# A nanobody against a viral helix-turn-helix protein

The target is a DNA-binding protein with a helix-turn-helix domain, from a viral metagenome. The nanobody's site spans a helical face, neighboring strands and loop residues.

Target sequence: MQTVKYDTSETGWRTILKDYAADLLEKFILEWRLEGKTFEMNSGEAFRYESKQLEEQDRTISRASIIFALNDMVDMGLLAYRDKTGKGGHHRVYSLAMTPLQLEVYVVTNILQRVRDTWPDVYQKVVEVVQ

Starting nanobody: QVQLVESGGGSAQPGGSLRLSCAVSGSIDEIINMGWFRQAPGKQRELVARITVEPDAENYADSVKGRFTISRDNGWNTVYLQSNSLKPEDSAVYYCNVLIFYESLLIFEDYWGQGTQVTVSS

Folding the sequences together gives this model.
Amino acid sequence: MQTVKYDTSETGWRTILKDYAADLLEKFILEWRLEGKTFEMNSGEAFRYESKQLEEQDRTISRASIIFALNDMVDMGLLAYRDKTGKGGHHRVYSLAMTPLQLEVYVVTNILQRVRDTWPDVYQKVVEVVQ
Amino acid sequence: QVQLVESGGGSAQPGGSLRLSCAVSGSIDEIINMGWFRQAPGKQRELVARITVEPDAENYADSVKGRFTISRDNGWNTVYLQSNSLKPEDSAVYYCNVLIFYESLLIFEDYWGQGTQVTVSS
Repeated sequence: MQTVKYDTSETGWRTILKDYAADLLEKFILEWRLEGKTFEMNSGEAFRYESKQLEEQDRTISRASIIFALNDMVDMGLLAYRDKTGKGGHHRVYSLAMTPLQLEVYVVTNILQRVRDTWPDVYQKVVEVVQ
Repeated sequence: QVQLVESGGGSAQPGGSLRLSCAVSGSIDEIINMGWFRQAPGKQRELVARITVEPDAENYADSVKGRFTISRDNGWNTVYLQSNSLKPEDSAVYYCNVLIFYESLLIFEDYWGQGTQVTVSS
């Protein structure tokens, strides 16, 4: 799993992802809940979606940044892609690699393991108190 | 609890091929993905290829795309890595990995093999 920066000034998926990556992941989760596990998005669709979200904030983003974010989330194991052949040739379509519940558990578990590995004595004390 | 047994490593000439296998056994609940990672001396362990159960999809590191193929048997008991057009840069210890979700406990467990050496002569 690649290095993840944790931002305590944020909530939700933005605690571990850049805002545009978090927006994309939240889109995948929303659509999974509406349409189920068959929802897919290519980089063009992701770019158009996130460009619209950022436009409301007077911000822009490159197609390259979107592709990097999607592939970073694949490397993290949050997304998977399949190669789709059709009109225009070969391209990647992305989807969730887990159910939304599994994604939440996966991320929480990885954060806690990293905290435990970093400060094992403090971690042990904190776990005892909150139980 | 879960055991991973790798095989198929060894030596190859540049341009050669090796087929790695990993047999998975034990107390298995829901497999999320299986994969192959590698680590060369002095480098970090890196993802080579991953196969996800749902969706059923194969994903590759850029450095191996088009040369390596990950696959599995129908029962998800064995994952394979067909490594073609081998380069000296592919020399590393290759590790099999399985990610399992245990729903009743709401936990994930990563399981790792002991590693198998792949050496491509320079």

Numbering is sequential along each chain, not by an antibody scheme. At the start, the binder's CDR2 lies against the target strand carrying Ala80, Tyr81 and Arg82, while CDR3 covers the helix carrying Gln102, Val105 and Tyr106. All structures here are computed models, and the outcomes are predictions drawn from them, not measurements. Each trial modifies the template, the best design so far, which is replaced only when a variant ranks higher.

## The helical face and the strand

Trial 1, F101Y/F108D, is predicted to impair binding severely. In the template, both binder phenylalanines rest on target Gln102 and Val105, and Phe108 also reaches target Met98 and Tyr106. The variant cannot be placed reliably. Burying a carboxylate in this largely nonpolar patch is a likely cost, though the pair does not isolate it.

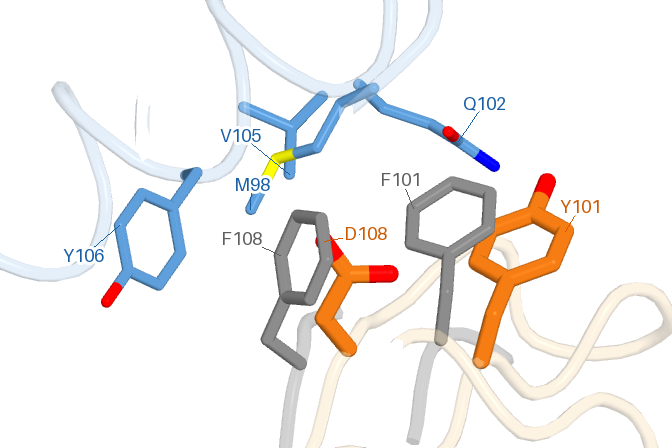
F101Y/F108D laid onto the earlier design's pose, with old side chains gray, new ones orange, and target Met98, Gln102, Val105 and Tyr106 blue. The close-ups each come from a single predicted structure, whose polar contacts are dashed; the text goes by what most predictions agree on, which may be fewer bonds.

In trial 2, A57T/N59F ranks far lower. Binder Ala57 had touched target Arg82, while binder Asn59 lay against target Val74 and Tyr81 and hydrogen-bonded to the latter's backbone. No dependable pose remains. A phenyl ring cannot make that bond, and both substitutions add bulk, so either could contribute.

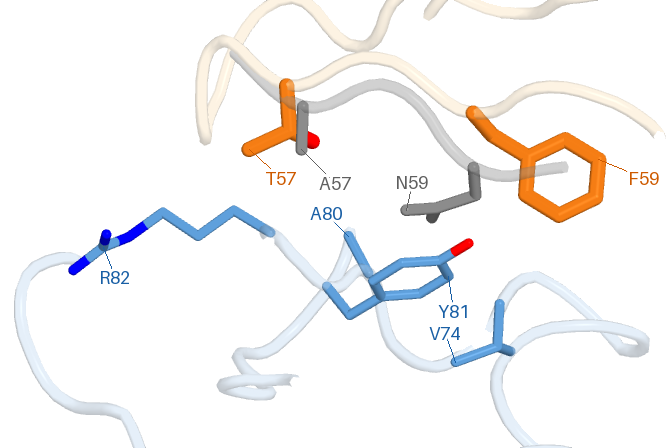
A57T/N59F beside target Val74, Ala80, Tyr81 and Arg82.

T52V, in trial 3, is predicted to improve binding and enters the template. Binder Thr52 contacted target Ala97; valine keeps that contact and adds target Ala80. Exchanging a hydroxyl for a methyl preserves the branched shape and probably suits these small nonpolar neighbors better.

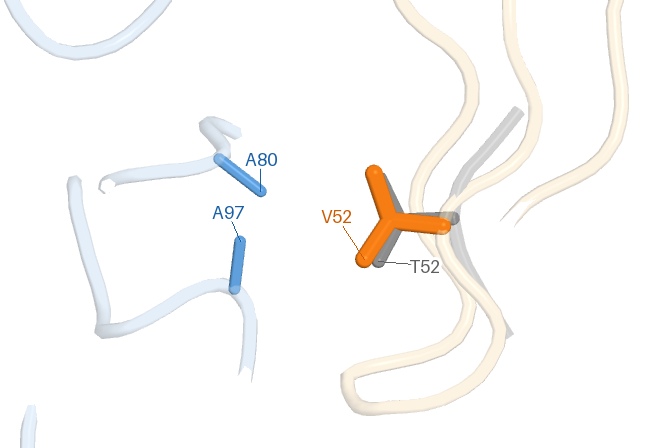
T52V with target Ala80 and Ala97.

Trial 4 makes A57M, which ranks lower. Methionine extends the alanine's contact with target Arg82 to Ala80 and Tyr81, but binder Pro55 loses its hold on target Ala80. The longer side chain may compete with its own loop for the same surface.

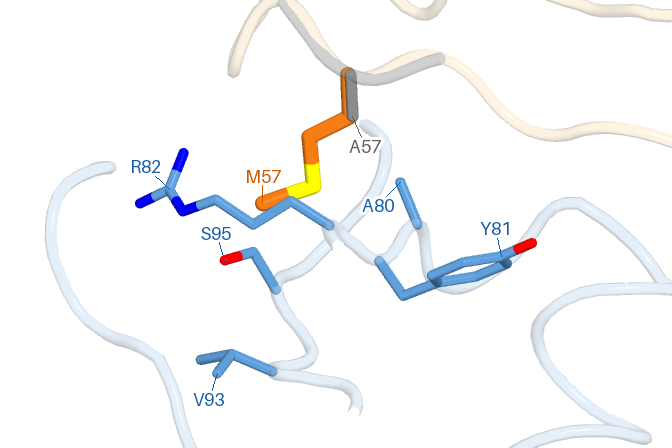
A57M among target Ala80, Tyr81, Arg82, Val93 and Ser95.

## CDR3 beside target Val105

With I107L, trial 5 leaves the ranking essentially unchanged. Either isomer only grazes target Val105, so moving the branch point presumably matters little. The template keeps Ile107.

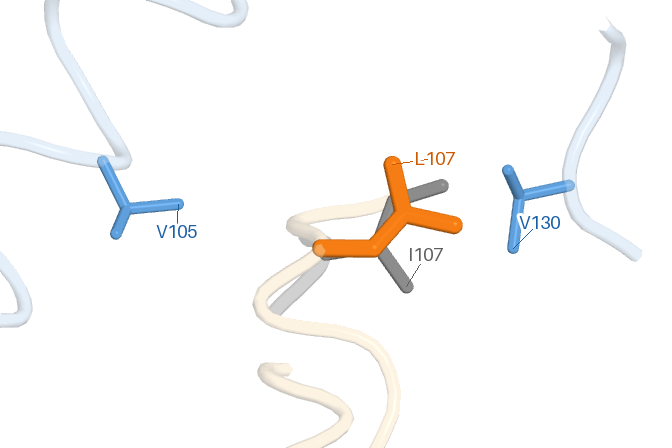
I107L near target Val105 and Val130.

Trial 6 tests F101Y alone, and it ranks about level with the template, which retains Phe101. Tyrosine meets target Gln102 and Val105 just as phenylalanine does. Since the hydroxyl is tolerated, F108D becomes the likelier cause of the first trial's result.

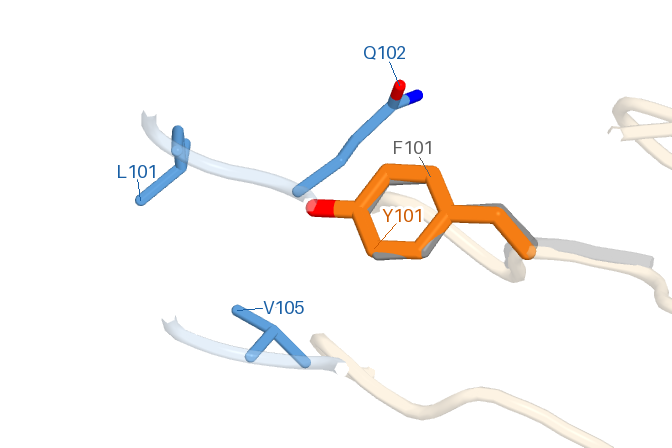
F101Y with target Leu101, Gln102 and Val105.

## The strand contacts and the surrounding loops

E30D/N59I, trial 7, is predicted to impair binding. Binder Glu30 hydrogen-bonded to target Gln102, which the shorter aspartate hardly reaches. Binder Ile59 sits against target Ala80 and Tyr81 but lacks the asparagine's bond to the Tyr81 backbone. Either missing bond could explain the decline.

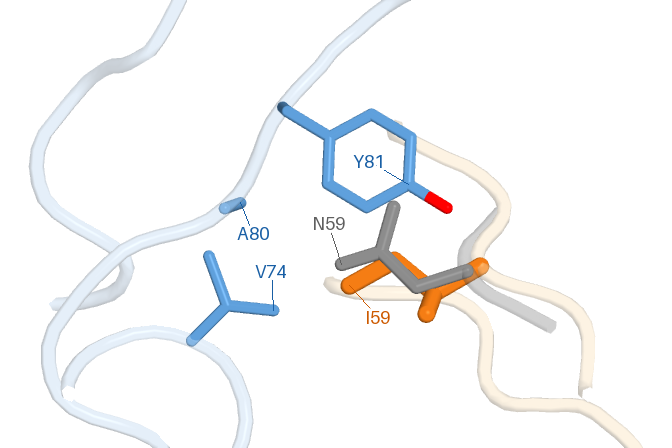
N59I beside target Val74, Ala80 and Tyr81.

Trial 8 combines V52I/F101L and ranks far lower. Binder Val52 had fitted against target Ala80 and Ala97, and binder Phe101 against target Gln102 and Val105; the variant's placement is now uncertain. Crowding at the alanines, loss of the flat ring on the helix, or both may be responsible.

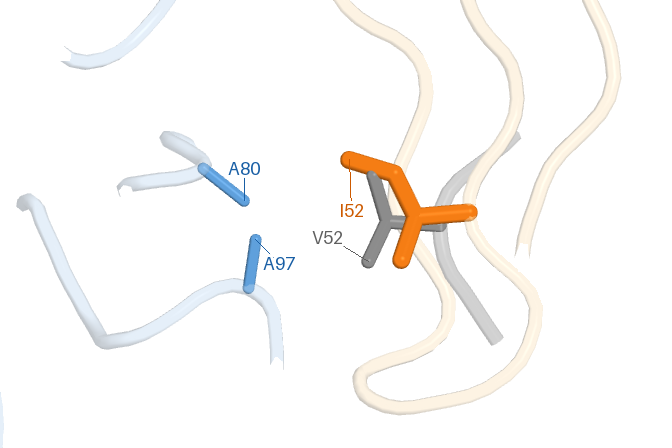
V52I with target Ala80 and Ala97.

In trial 9, D29S/I100A ranks higher, and both substitutions are carried forward. Neither binder position touches the target consistently, before or after, so the contacts do not explain the gain. An effect on loop conformation is possible, but neither substitution can be credited alone.

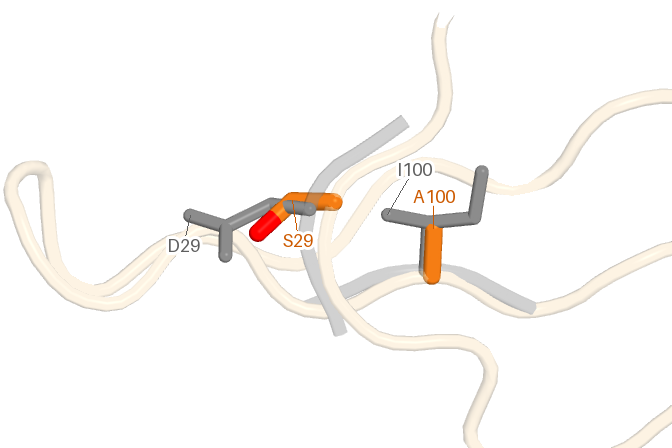
D29S/I100A, with no target residue near enough to draw.

Trial 10, N59R, is predicted to impair binding greatly. The template's Asn59 nestles against target Val74 and Tyr81 and bonds to the Tyr81 backbone, whereas arginine yields no trustworthy complex. Arginine can donate hydrogen bonds too, but is probably too long to reproduce this geometry.

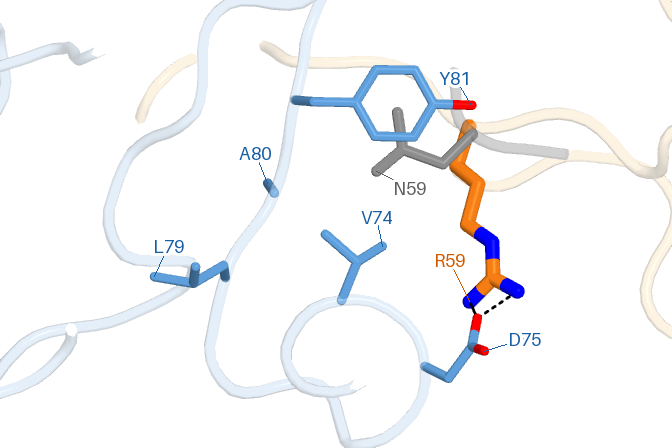
N59R among target Val74, Asp75, Leu79, Ala80 and Tyr81.

N59T, in trial 11, ranks far lower. Threonine still touches target Val74 and Tyr81, yet the bond to the Tyr81 backbone disappears, as does a backbone hydrogen bond from binder Tyr60 to that residue. With even a small polar replacement faring poorly, the reach and geometry of the asparagine amide appear to be what counts.

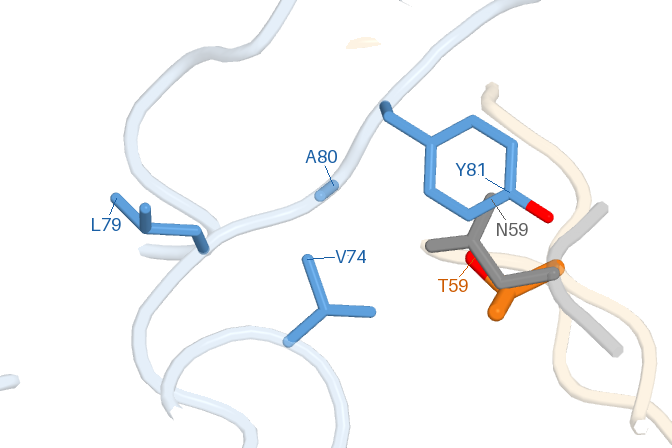
N59T beside target Val74, Leu79, Ala80 and Tyr81.

## The CDR2 turn

Trial 12 introduces P55A, which is predicted to improve binding and joins the template. Proline pressed on target Ala80; alanine only brushes target Ala80, Arg82, Ser95 and Leu96. Next door, binder Glu54 trades its salt bridge with target Lys37 for a hydrogen bond to target Trp32 and packing against Ala97 and Met98. Binder Asn59 and Leu99 lose contact with target Val74 and Tyr106, respectively. Removing proline's backbone constraint may let the turn settle well enough to outweigh those losses.

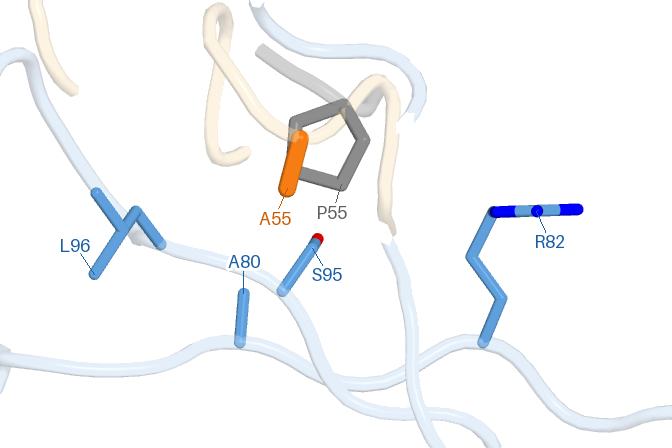
P55A with target Ala80, Arg82, Ser95 and Leu96.

In trial 13, V52I/A55V ranks lower. Binder Ile52 covers the same target alanines as valine did. The backbones of binder Val55 and Asp56 gain hydrogen bonds to target Arg82, but binder Glu54 loses its bond to target Trp32. Extra bulk at either position may shift the turn unfavorably despite the new bonds.

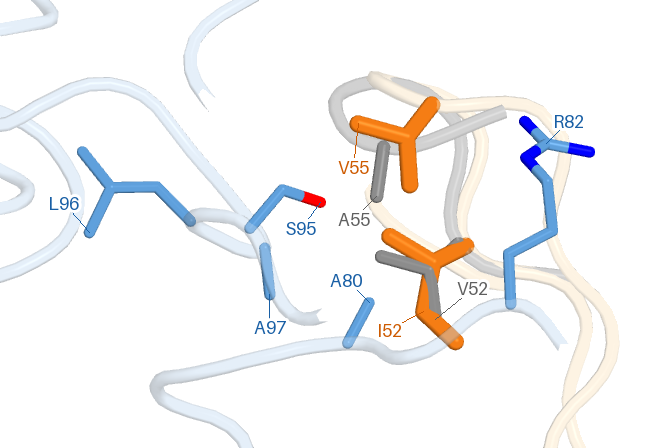
V52I/A55V among target Ala80, Arg82, Ser95, Leu96 and Ala97.

D56N, trial 14, makes no appreciable difference to predicted binding and is not kept. Both side chains make only glancing contact with target Arg82, suggesting that the negative charge contributes little.

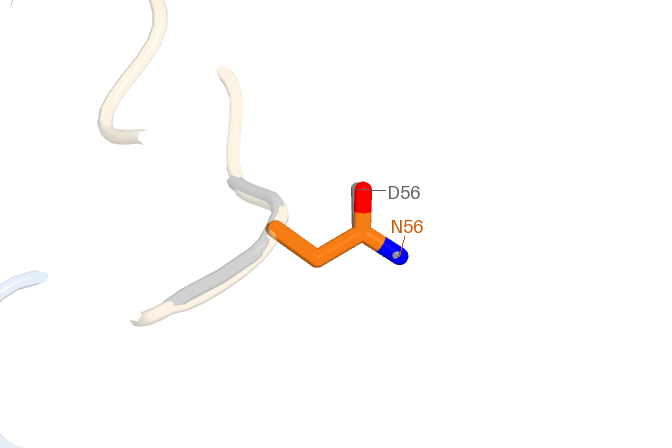
D56N, with no target residue close enough to show.

## The helix and the adjoining target loop

Trial 15, F101V, is predicted to impair binding. Where the ring covered target Gln102 and Val105, valine merely skims Gln102. Binder Leu99 picks up target Tyr106, and binder Leu106 picks up target Leu101, but these additions apparently cannot replace the broad aromatic surface.

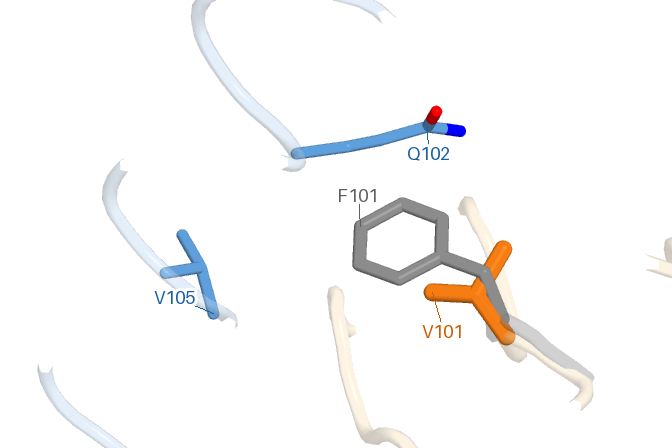
F101V with target Gln102 and Val105.

With A57K/F108Y, trial 16 ranks far lower. The template has Ala57 against target Arg82 and Phe108 against target Met98, Gln102, Val105 and Tyr106; the variant has no well-defined binding mode. Lysine brings bulk and like charge toward the arginine, while tyrosine may bury an unpaired hydroxyl. Their effects cannot be separated.

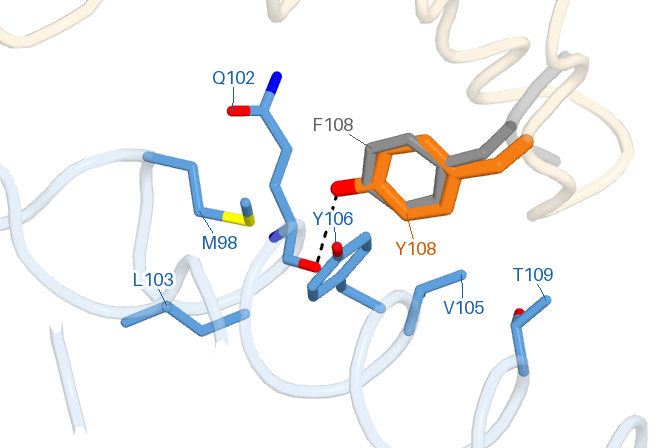
F108Y among target Met98, Gln102, Leu103, Val105, Tyr106 and Thr109.

Trial 17 makes E54Y, which ranks about the same, so the template keeps Glu54. Tyrosine preserves the hydrogen bond to target Trp32 and the packing against Lys37, Ala97 and Met98, and adds Thr99. Binder Leu99 regains target Tyr106, but binder Ile32, Ala57 and Leu106 release target Met98, Arg82 and Val105, respectively. Gains and losses plausibly cancel.

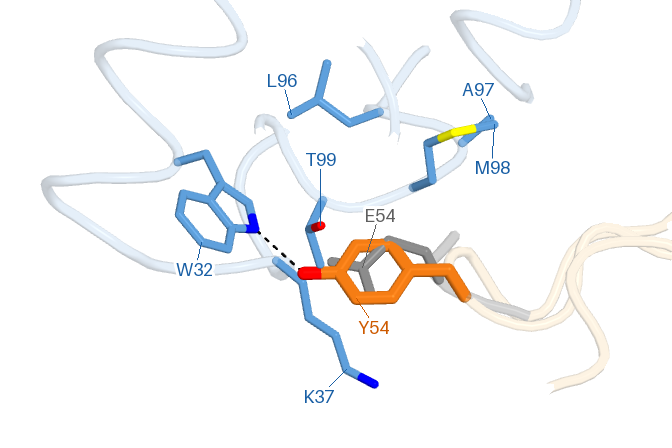
E54Y with target Trp32, Lys37, Leu96, Ala97, Met98 and Thr99.

## The whole interface

The best design is the template from trial 12, carrying D29S/T52V/P55A/I100A. It ranks far higher than the starting nanobody, and its interface is predicted with confidence.

Final nanobody: QVQLVESGGGSAQPGGSLRLSCAVSGSISEIINMGWFRQAPGKQRELVARIVVEADAENYADSVKGRFTISRDNGWNTVYLQSNSLKPEDSAVYYCNVLAFYESLLIFEDYWGQGTQVTVSS

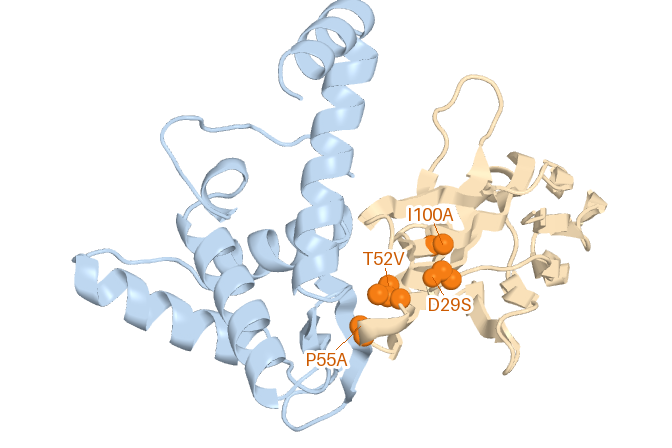
The final complex, with the target pale blue, the binder pale orange, and side chains that differ from the start as orange spheres.

On the target's helical face, the predictions favor aromatic rings. Binder position 101 accepts phenylalanine or tyrosine over target Gln102 and Val105, but does worse with valine. Binder Phe108 seems best retained, although its more polar replacements were tested only in pairs. From CDR1, Glu30 bonds to target Gln102 and Ile32 leans on target Met98.

Along the strand, they favor binder Asn59 and its hydrogen bond to the target's Tyr81 backbone: every variant replacing it ranks lower. Nearby binder positions do best with compact nonpolar side chains, valine at 52 and alanine at 55 and 57. Binder position 54 takes glutamate or tyrosine, both long enough to bond to target Trp32 while lying against Ala97 and Met98. Away from direct contact, binder Ser29 and Ala100 are favored as a pair.

The changes to avoid, according to these models, are added bulk around binder positions 52, 55 and 57, a charge in place of Phe108, loss of the ring at 101, and any exchange of the Asn59 hydrogen bond for packing alone.